Designing a nanobody against SecB

The starting design is a 116-residue nanobody, modelled against a strand-rich face of the Pseudomonadaceae preprotein translocase subunit SecB and an adjoining loop. All structures and binding outcomes here are computed predictions, and none comes from an experiment.

Target sequence: MTNHPIQLLNVLVDELNITVHDRVNFAGADYPKTFDYSVGRTEFDEASKIIAVKVIVSIKPEDPERIDRPFSMTVAVAAQFVVDTEVFPMDKLEQWANHNAPIVILPYVREQAYSLSVRAGFDPIILPLVEVPTIKIQKP

Starting nanobody: QVQLVESGGGLVQPRGSLRLSCAASGFILGIGSISWYRQAPGKEREMVSTIVLKLGKTNYSDSVKGRFTISRDNAKNTVYLHMNSLKPEDTAVYYCNAFYGLDSPWGQGTQVTVSS

This is the structural model for those sequences.
């Protein structure tokens, strides 16, 4: 088993936020558990060979003036990746950062979402697994 | 908040030596990278040296290889640029830059002047 030419250098939490709206009226109740995902990244830094990627997951009320869920939550996790530029095909780095890096980061986000919901007194939130498409690139 | 303060600049004769310091505060220096850049009057800012802190991996521009060394002192939360065999072309304001998370804060810079 050989190491991937892109390695995880560090993981930083940028935000852990949970706001409880109502524990009583939603105990054991149906409420929306839809999650918003967003991904951000830097340009590749030639000096350090690092690229940074951030995943943000949130639960927000559909109507900000109505309580339609027991809590709101935001988890933001950033990671830096160091790239072996002699091995990794650099024309694929943007694709890797947009699609693969978030999959590497999601377990850290998933753990925090689980922990925040439990600490706030709710059934745990378990973020879903995401498919990673297999992409084969054939040179002419 | 990450804050970077450069020090150690000054006037030096050609072939002399100088040590610049980049002191970090607001977090423990050990995450991401620290780079030295310089900007001479009328020129664009250019990379001088980089250290990837956790790995200890260093990189240097061709113009300073063999003359400059980047190092760190974890106990002092400081990164150094050891400059040897200085030339008038090395005259510039030297800045340190951290790449931390998705952010790249800069110090305010320190002047290095190599007399001609």
């Amino acid at each position: 088993m050989t190491n991937h030419p892109i390695q995880l250098l560090n993981v930083l939490v940028d935000e852990l936020n949970i706001t409880v709206h109502d524990r009583v009226n939603f105990a054991g109740a149906d409420y929306p558990k839809t999650f918003d995902y967003s991904v951000g990244r830097t340009e590749f830094d030639e000096a350090s060979k690092i690229i940074a990627v951030k995943v943000i997951v949130s639960i927000k009320p559909e109507d900000p003036e109505r309580i339609d869920r027991p809590f709101s939550m935001t988890v933001a996790v950033a990671a830096q990746f160091v790239v072996d530029t002699e091995v990794f095909p650099m024309d694929k780095l943007e694709q890797w950062a947009n699609h693969n890096a978030p999959i590497v980061i999601l377990p850290y986000v998933r753990e925090q979402a689980y922990s925040l919901s439990v600490r706030a007194g709710f059934d745990p939130i378990i973020l879903p697994l995401v498919e990673v498409p297999t992409i084969k690139i054939q040179k002419p | 908040q990450v804050q970077l303060v450069e020090s150690g600049g000054g006037l030096v004769q050609p072939r002399g030596s100088l040590r610049l310091s980049c002191a970090a505060s607001g977090f423990i220096l050990g995450i991401g990278s620290i780079s030295w850049y310089r900007q001479a009057p009328g020129k664009e800012r250019e990379m001088v040296s980089t250290i990837v802190l956790k790995l200890g991996k260093t990189n240097y521009s061709d113009s300073v290889k063999g003359r400059f060394t980047i190092s760190r002192d974890n106990a002092k939360n400081t990164v150094y640029l050891h400059m040897n065999s200085l030339k008038p072309e090395d005259t510039a304001v030297y800045y340190c830059n951290a790449f931390y998370g998705l952010d790249s804060p800069w110090g305010q810079g320190t002047q290095v002047t190599v007399s001609s």

Numbering runs sequentially along each chain, not by an antibody scheme. In CDR3, F99 and L102 lie across the target's strands around T42 and A52, while the backbones of F99 and G101 hydrogen-bond to target Q80. CDR2 covers target L9 and the loop at A47 and S48, and CDR1 reaches target N10 and L12. Each variant is compared with the working design, the best so far, and its mutations are kept only if it does better.

What does S33->L do in CDR1, where the serine just grazes target S48 and I50? Predicted binding is greatly reduced. The model cannot place this variant reliably, perhaps because leucine needs more room than the site offers.

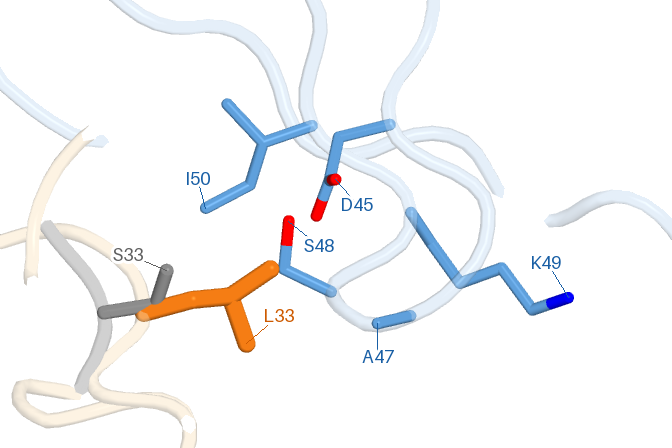
S33->L overlaid on the earlier pose near target S48 and I50, with the old side chain gray, the new one orange and target residues blue. The close-ups each come from a single predicted structure, whose polar contacts are dashed; the text follows the consensus of the predictions, so the two can differ.

How does V52->H + Y100->Q fare, given that the valine rests on target L9, S48 and I50 and the tyrosine on target L12? Predicted affinity decreases sharply, and no dependable pose emerges. Both mutations put more polar groups against hydrophobic surface, so either could be responsible.

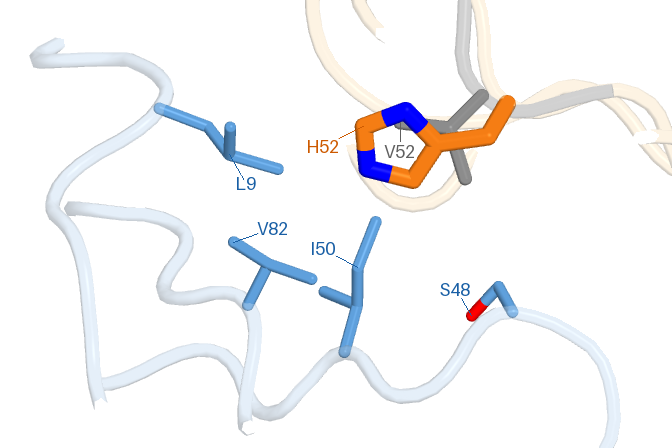
V52->H beside target L9, S48, I50 and V82.

What follows from L102->M, where the leucine lies against target R41, T42, A52, K54 and A78? Predicted binding is improved, and this becomes the working design. Methionine keeps those neighbors and adds target V53, although L55 slips from target V82 and Y100 from target L12. The longer, flexible side chain probably fits this patch more closely.

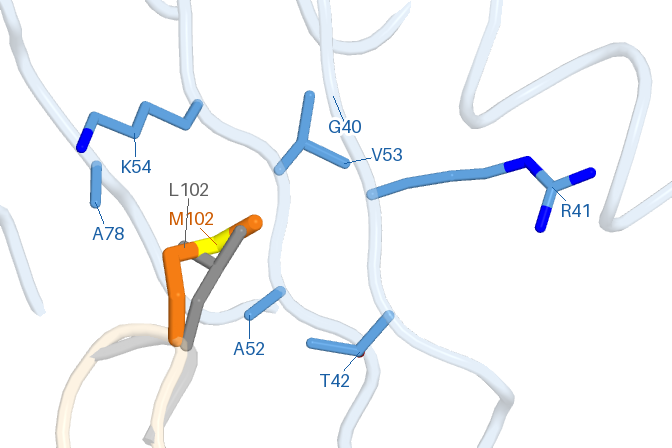
L102->M among target R41, T42, A52, V53, K54 and A78.

What about L55->G + Y100->N, with the leucine now on target L9 and the tyrosine only brushing target Q80? The pair is predicted to diminish binding severely, leaving the pose uncertain. Losing hydrophobic bulk is a plausible cause, but the two effects cannot be separated.

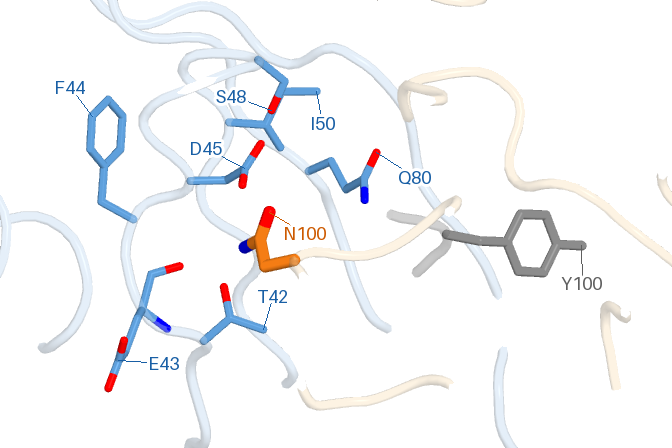
Y100->N overlaid on the earlier pose, with target D45, I50 and Q80.

Neither G56 in CDR2 nor S104 in CDR3 touches the target consistently, so what does G56->N + S104->K do? Predicted affinity increases, and both mutations are carried forward. K104 forms a salt bridge with target D45, N56 stays clear, and L55 and Y100 recover their contacts with target V82 and L12. The charge pair is the likeliest explanation, though it is not tested alone.

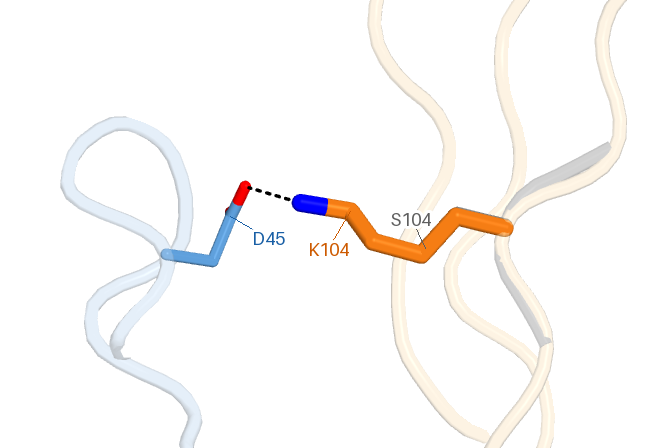
S104->K with target D45.

How does N59->T affect CDR2, where the asparagine hydrogen-bonds to the backbone of target A47? Predicted binding is essentially unchanged, so the working design stands. Threonine only skims that alanine, suggesting that the hydrogen bond contributes little.

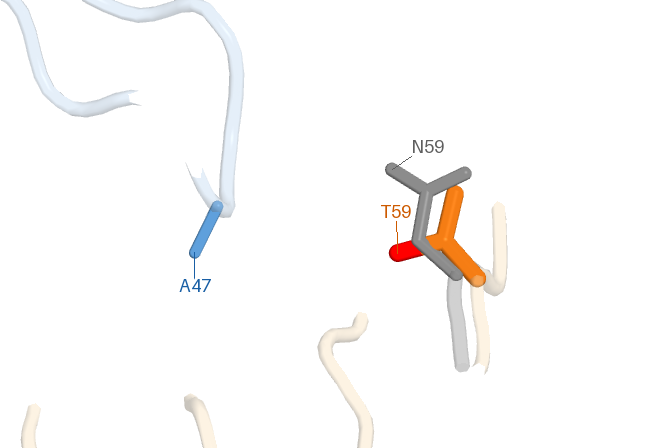
N59->T next to target A47.

What comes of I31->V in CDR1, where the isoleucine meets target N10 and L12? Predicted affinity stays about level. The shorter valine retains target N10 but loses L12, a contact that seems dispensable here.

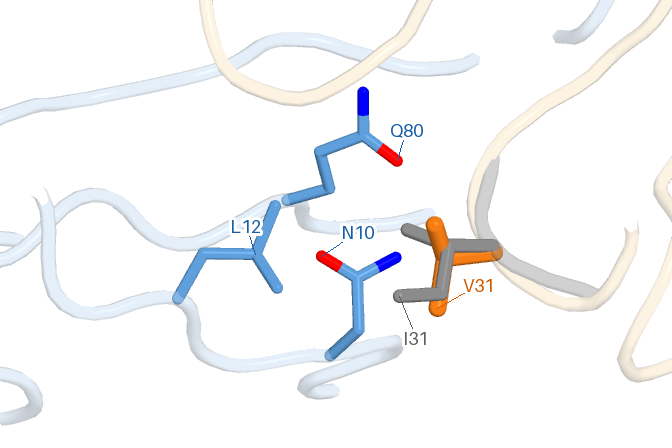
I31->V with target N10, L12 and Q80.

What happens with T50->H + F99->G + M102->V? The threonine sits on target A47 and S48, the phenylalanine on target T42, D45, I50 and A52, and the methionine on the neighboring strand patch. Predicted binding is drastically reduced, with no trustworthy pose. Shrinking both CDR3 side chains probably removes much of the packing, though the histidine may also interfere.

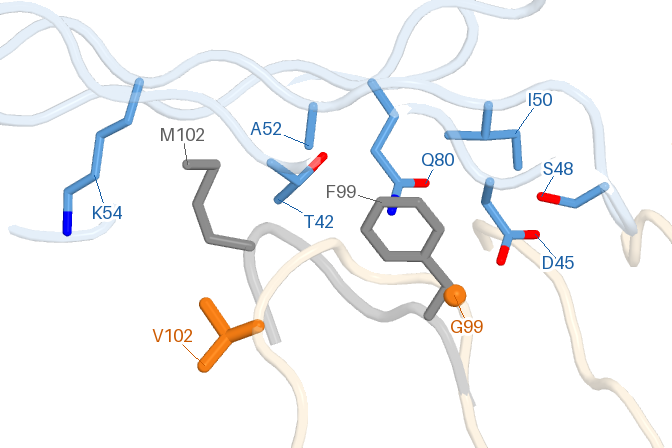
M102->V and F99->G overlaid on the earlier pose, with target T42, I50, A52 and K54.

What is the effect of L53->F + N59->T + D103->L, when only the asparagine has a lasting contact, its bond to target A47? The combination is predicted to boost binding and becomes the working design. F53 and L103 remain off the target, T59 makes only a glancing contact, and F99 gains target I51. Since N59->T alone was neutral, the other mutations may help by shaping the loops, but their own contacts do not explain the gain.

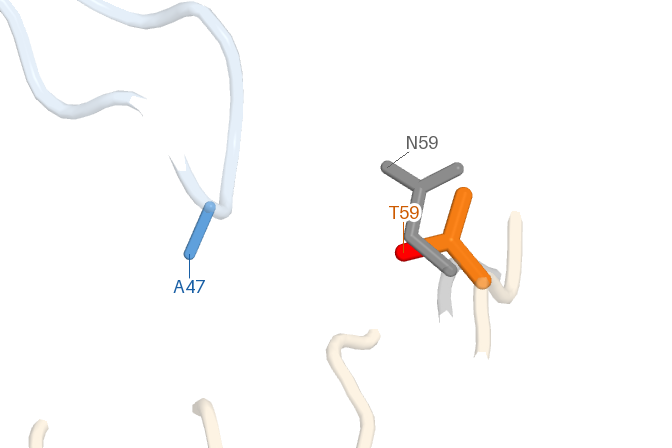
N59->T beside target A47.

How does G32->D + Y100->V compare, where the glycine's backbone bonds to target Q80 and the tyrosine covers target L12? Predicted affinity decreases. D32 touches target L9 and Q80 and hydrogen-bonds to target N10, but V100 loses its hold. I31 also leaves target N10 and L12, and F99 loses its backbone bond to target Q80. The new contacts apparently fail to offset these losses, whichever mutation causes them.

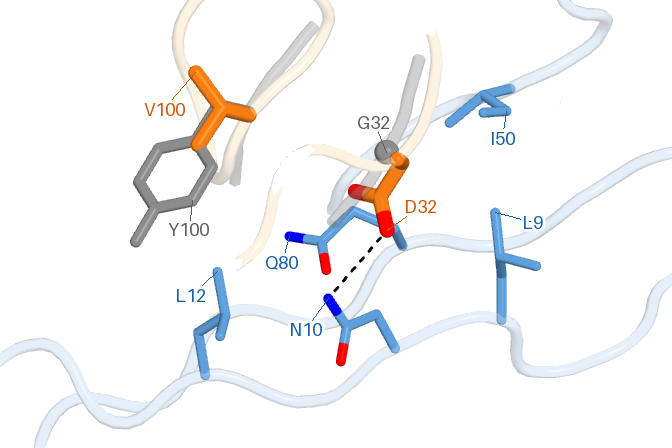
G32->D and Y100->V with target L9, N10, L12 and Q80.

What does F99->W do at a position that touches target T42, D45, I50, I51 and A52 and bonds to Q80? Predicted binding is strongly reduced. Tryptophan keeps the same side-chain neighbors, but the backbone bond to target Q80 disappears and K104 no longer presses against target D45. The larger ring probably pushes CDR3 out of position.

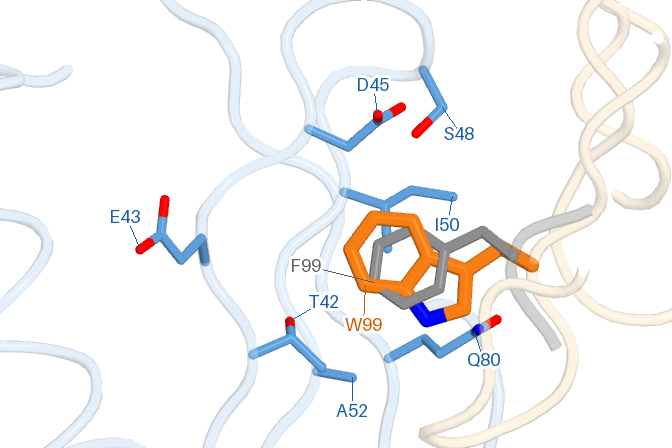
F99->W among target T42, D45, I50, A52 and Q80.

How does V52->I + T59->L + M102->E fare? The valine contacts target L9 and S48, the threonine skims target A47, and the methionine occupies the patch around target A52 and K54. Predicted affinity decreases steeply. I52 and L59 keep the earlier contacts, while E102 trades methionine's packing for a salt bridge with target K54 and comes close to the like charge of target D14. G32 also loses its bond to target Q80. Glutamate is the leading suspect, although it is not isolated.

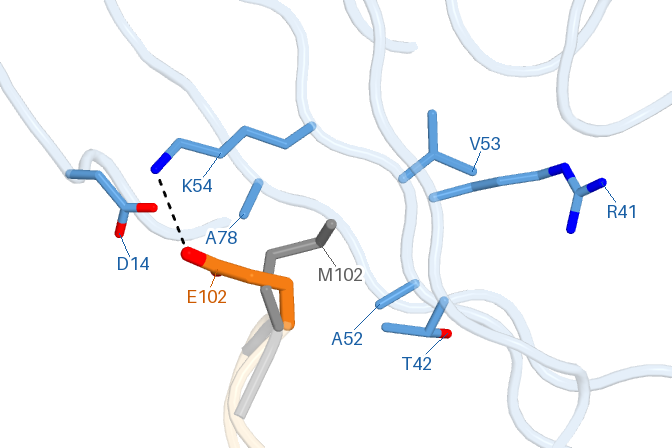
M102->E with target D14, A52, K54 and A78.

What results from L55->M, where the leucine leans on target L9 and V82? Predicted binding is about the same. Methionine reaches both residues, so this hydrophobic spot appears to accept either shape.

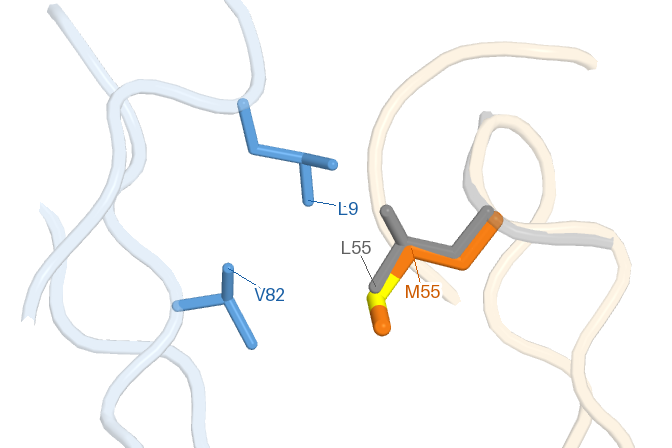
L55->M against target L9 and V82.

What about V52->I + K57->T + F99->N, with the valine on target L9 and S48, the lysine making no regular contact, and the phenylalanine spanning target T42, D45 and I50 to A52? This variant is predicted to diminish binding greatly. I52 and T57 behave like their predecessors. N99 hydrogen-bonds to target D45 and S48 but gives up most of the ring's packing and the bond to target Q80, and K104 loses its salt bridge. Polar bonds seem a poor substitute for the ring, though the other mutations may contribute.

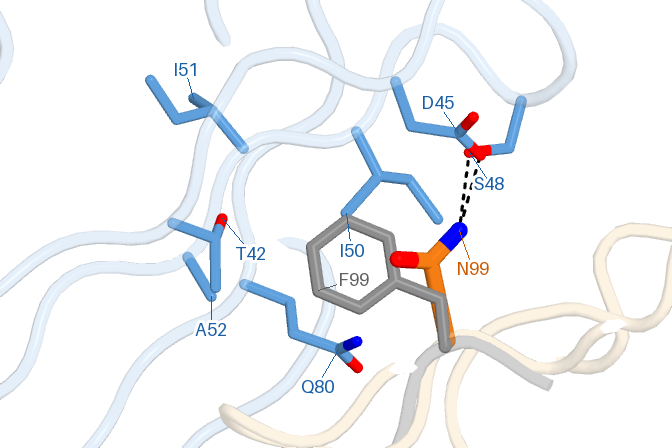
F99->N with target D45, S48, I50 and Q80.

How much does S35->A matter, where the serine lightly brushes target A47? Predicted affinity hardly moves. Alanine has no persistent contact, which suggests that the hydroxyl adds little.

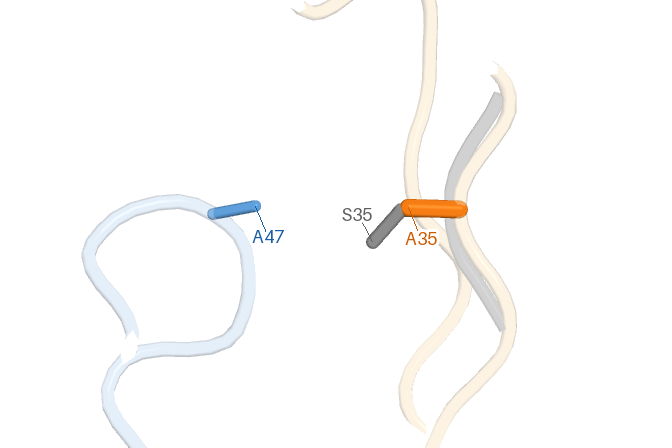
S35->A near target A47.

What does G101->S do to a residue whose backbone hydrogen-bonds to target Q80? Predicted binding is effectively unchanged. Serine preserves the bond, and there appears to be room for its small side chain.

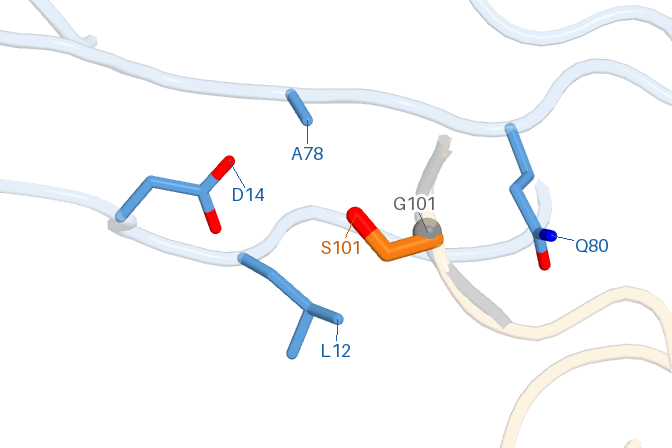
G101->S with target L12, A78 and Q80.

What follows from S33->R + F99->Y, with the serine grazing target S48 and I50 and the phenylalanine seated between target T42 and I50? Predicted binding is greatly reduced. R33 forms a salt bridge with target D45 and lies against S48 and I50. Y99 adds hydrogen bonds to target T42 and the A52 backbone but loses I51, and G32 loses its bond to target Q80. Crowding could outweigh the new bonds, as the earlier enlargements at both positions also suggest, but neither mutation can be singled out.

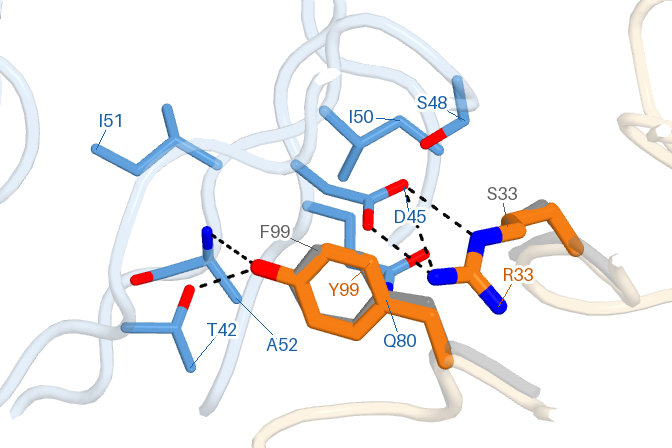
F99->Y and S33->R with target T42, D45, S48, I50 and A52.

The best design overall carries L53->F + G56->N + N59->T + L102->M + D103->L + S104->K. Its predicted binding is greatly improved over the start, and its interface is modelled with confidence.

Final nanobody: QVQLVESGGGLVQPRGSLRLSCAASGFILGIGSISWYRQAPGKEREMVSTIVFKLNKTTYSDSVKGRFTISRDNAKNTVYLHMNSLKPEDTAVYYCNAFYGMLKPWGQGTQVTVSS

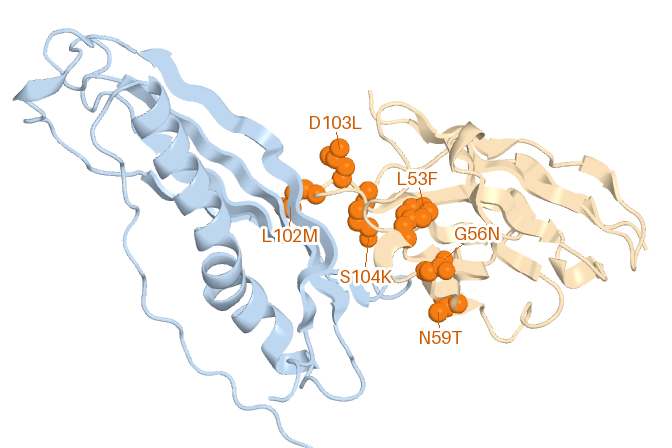
The final complex, with the target pale blue, the nanobody pale orange and side chains that differ from the start as orange spheres.

Against this target, the predictions favor a closely fitted, largely hydrophobic CDR3. They favor phenylalanine at nanobody position 99, over target T42, I50 and A52, and methionine at 102, reaching target V53 and A78. Lysine at 104 complements target D45. Small residues at 32 and 101 go with intact backbone bonds to target Q80, as does the phenylalanine at 99.

Around this core, the favored designs retain V52 on target L9, leucine or methionine at 55 on target L9 and V82, and Y100 by target L12, though the evidence for V52 and Y100 comes only from combined mutations. Positions 31, 35 and 59 tolerate the modest changes tried. The predictions argue against bulk at 33, a larger ring at 99, and, less directly, small or polar replacements at 99 and 102. Extra hydrogen bonds or salt bridges bring no predicted benefit in variants that also sacrifice packing or the bonds to target Q80.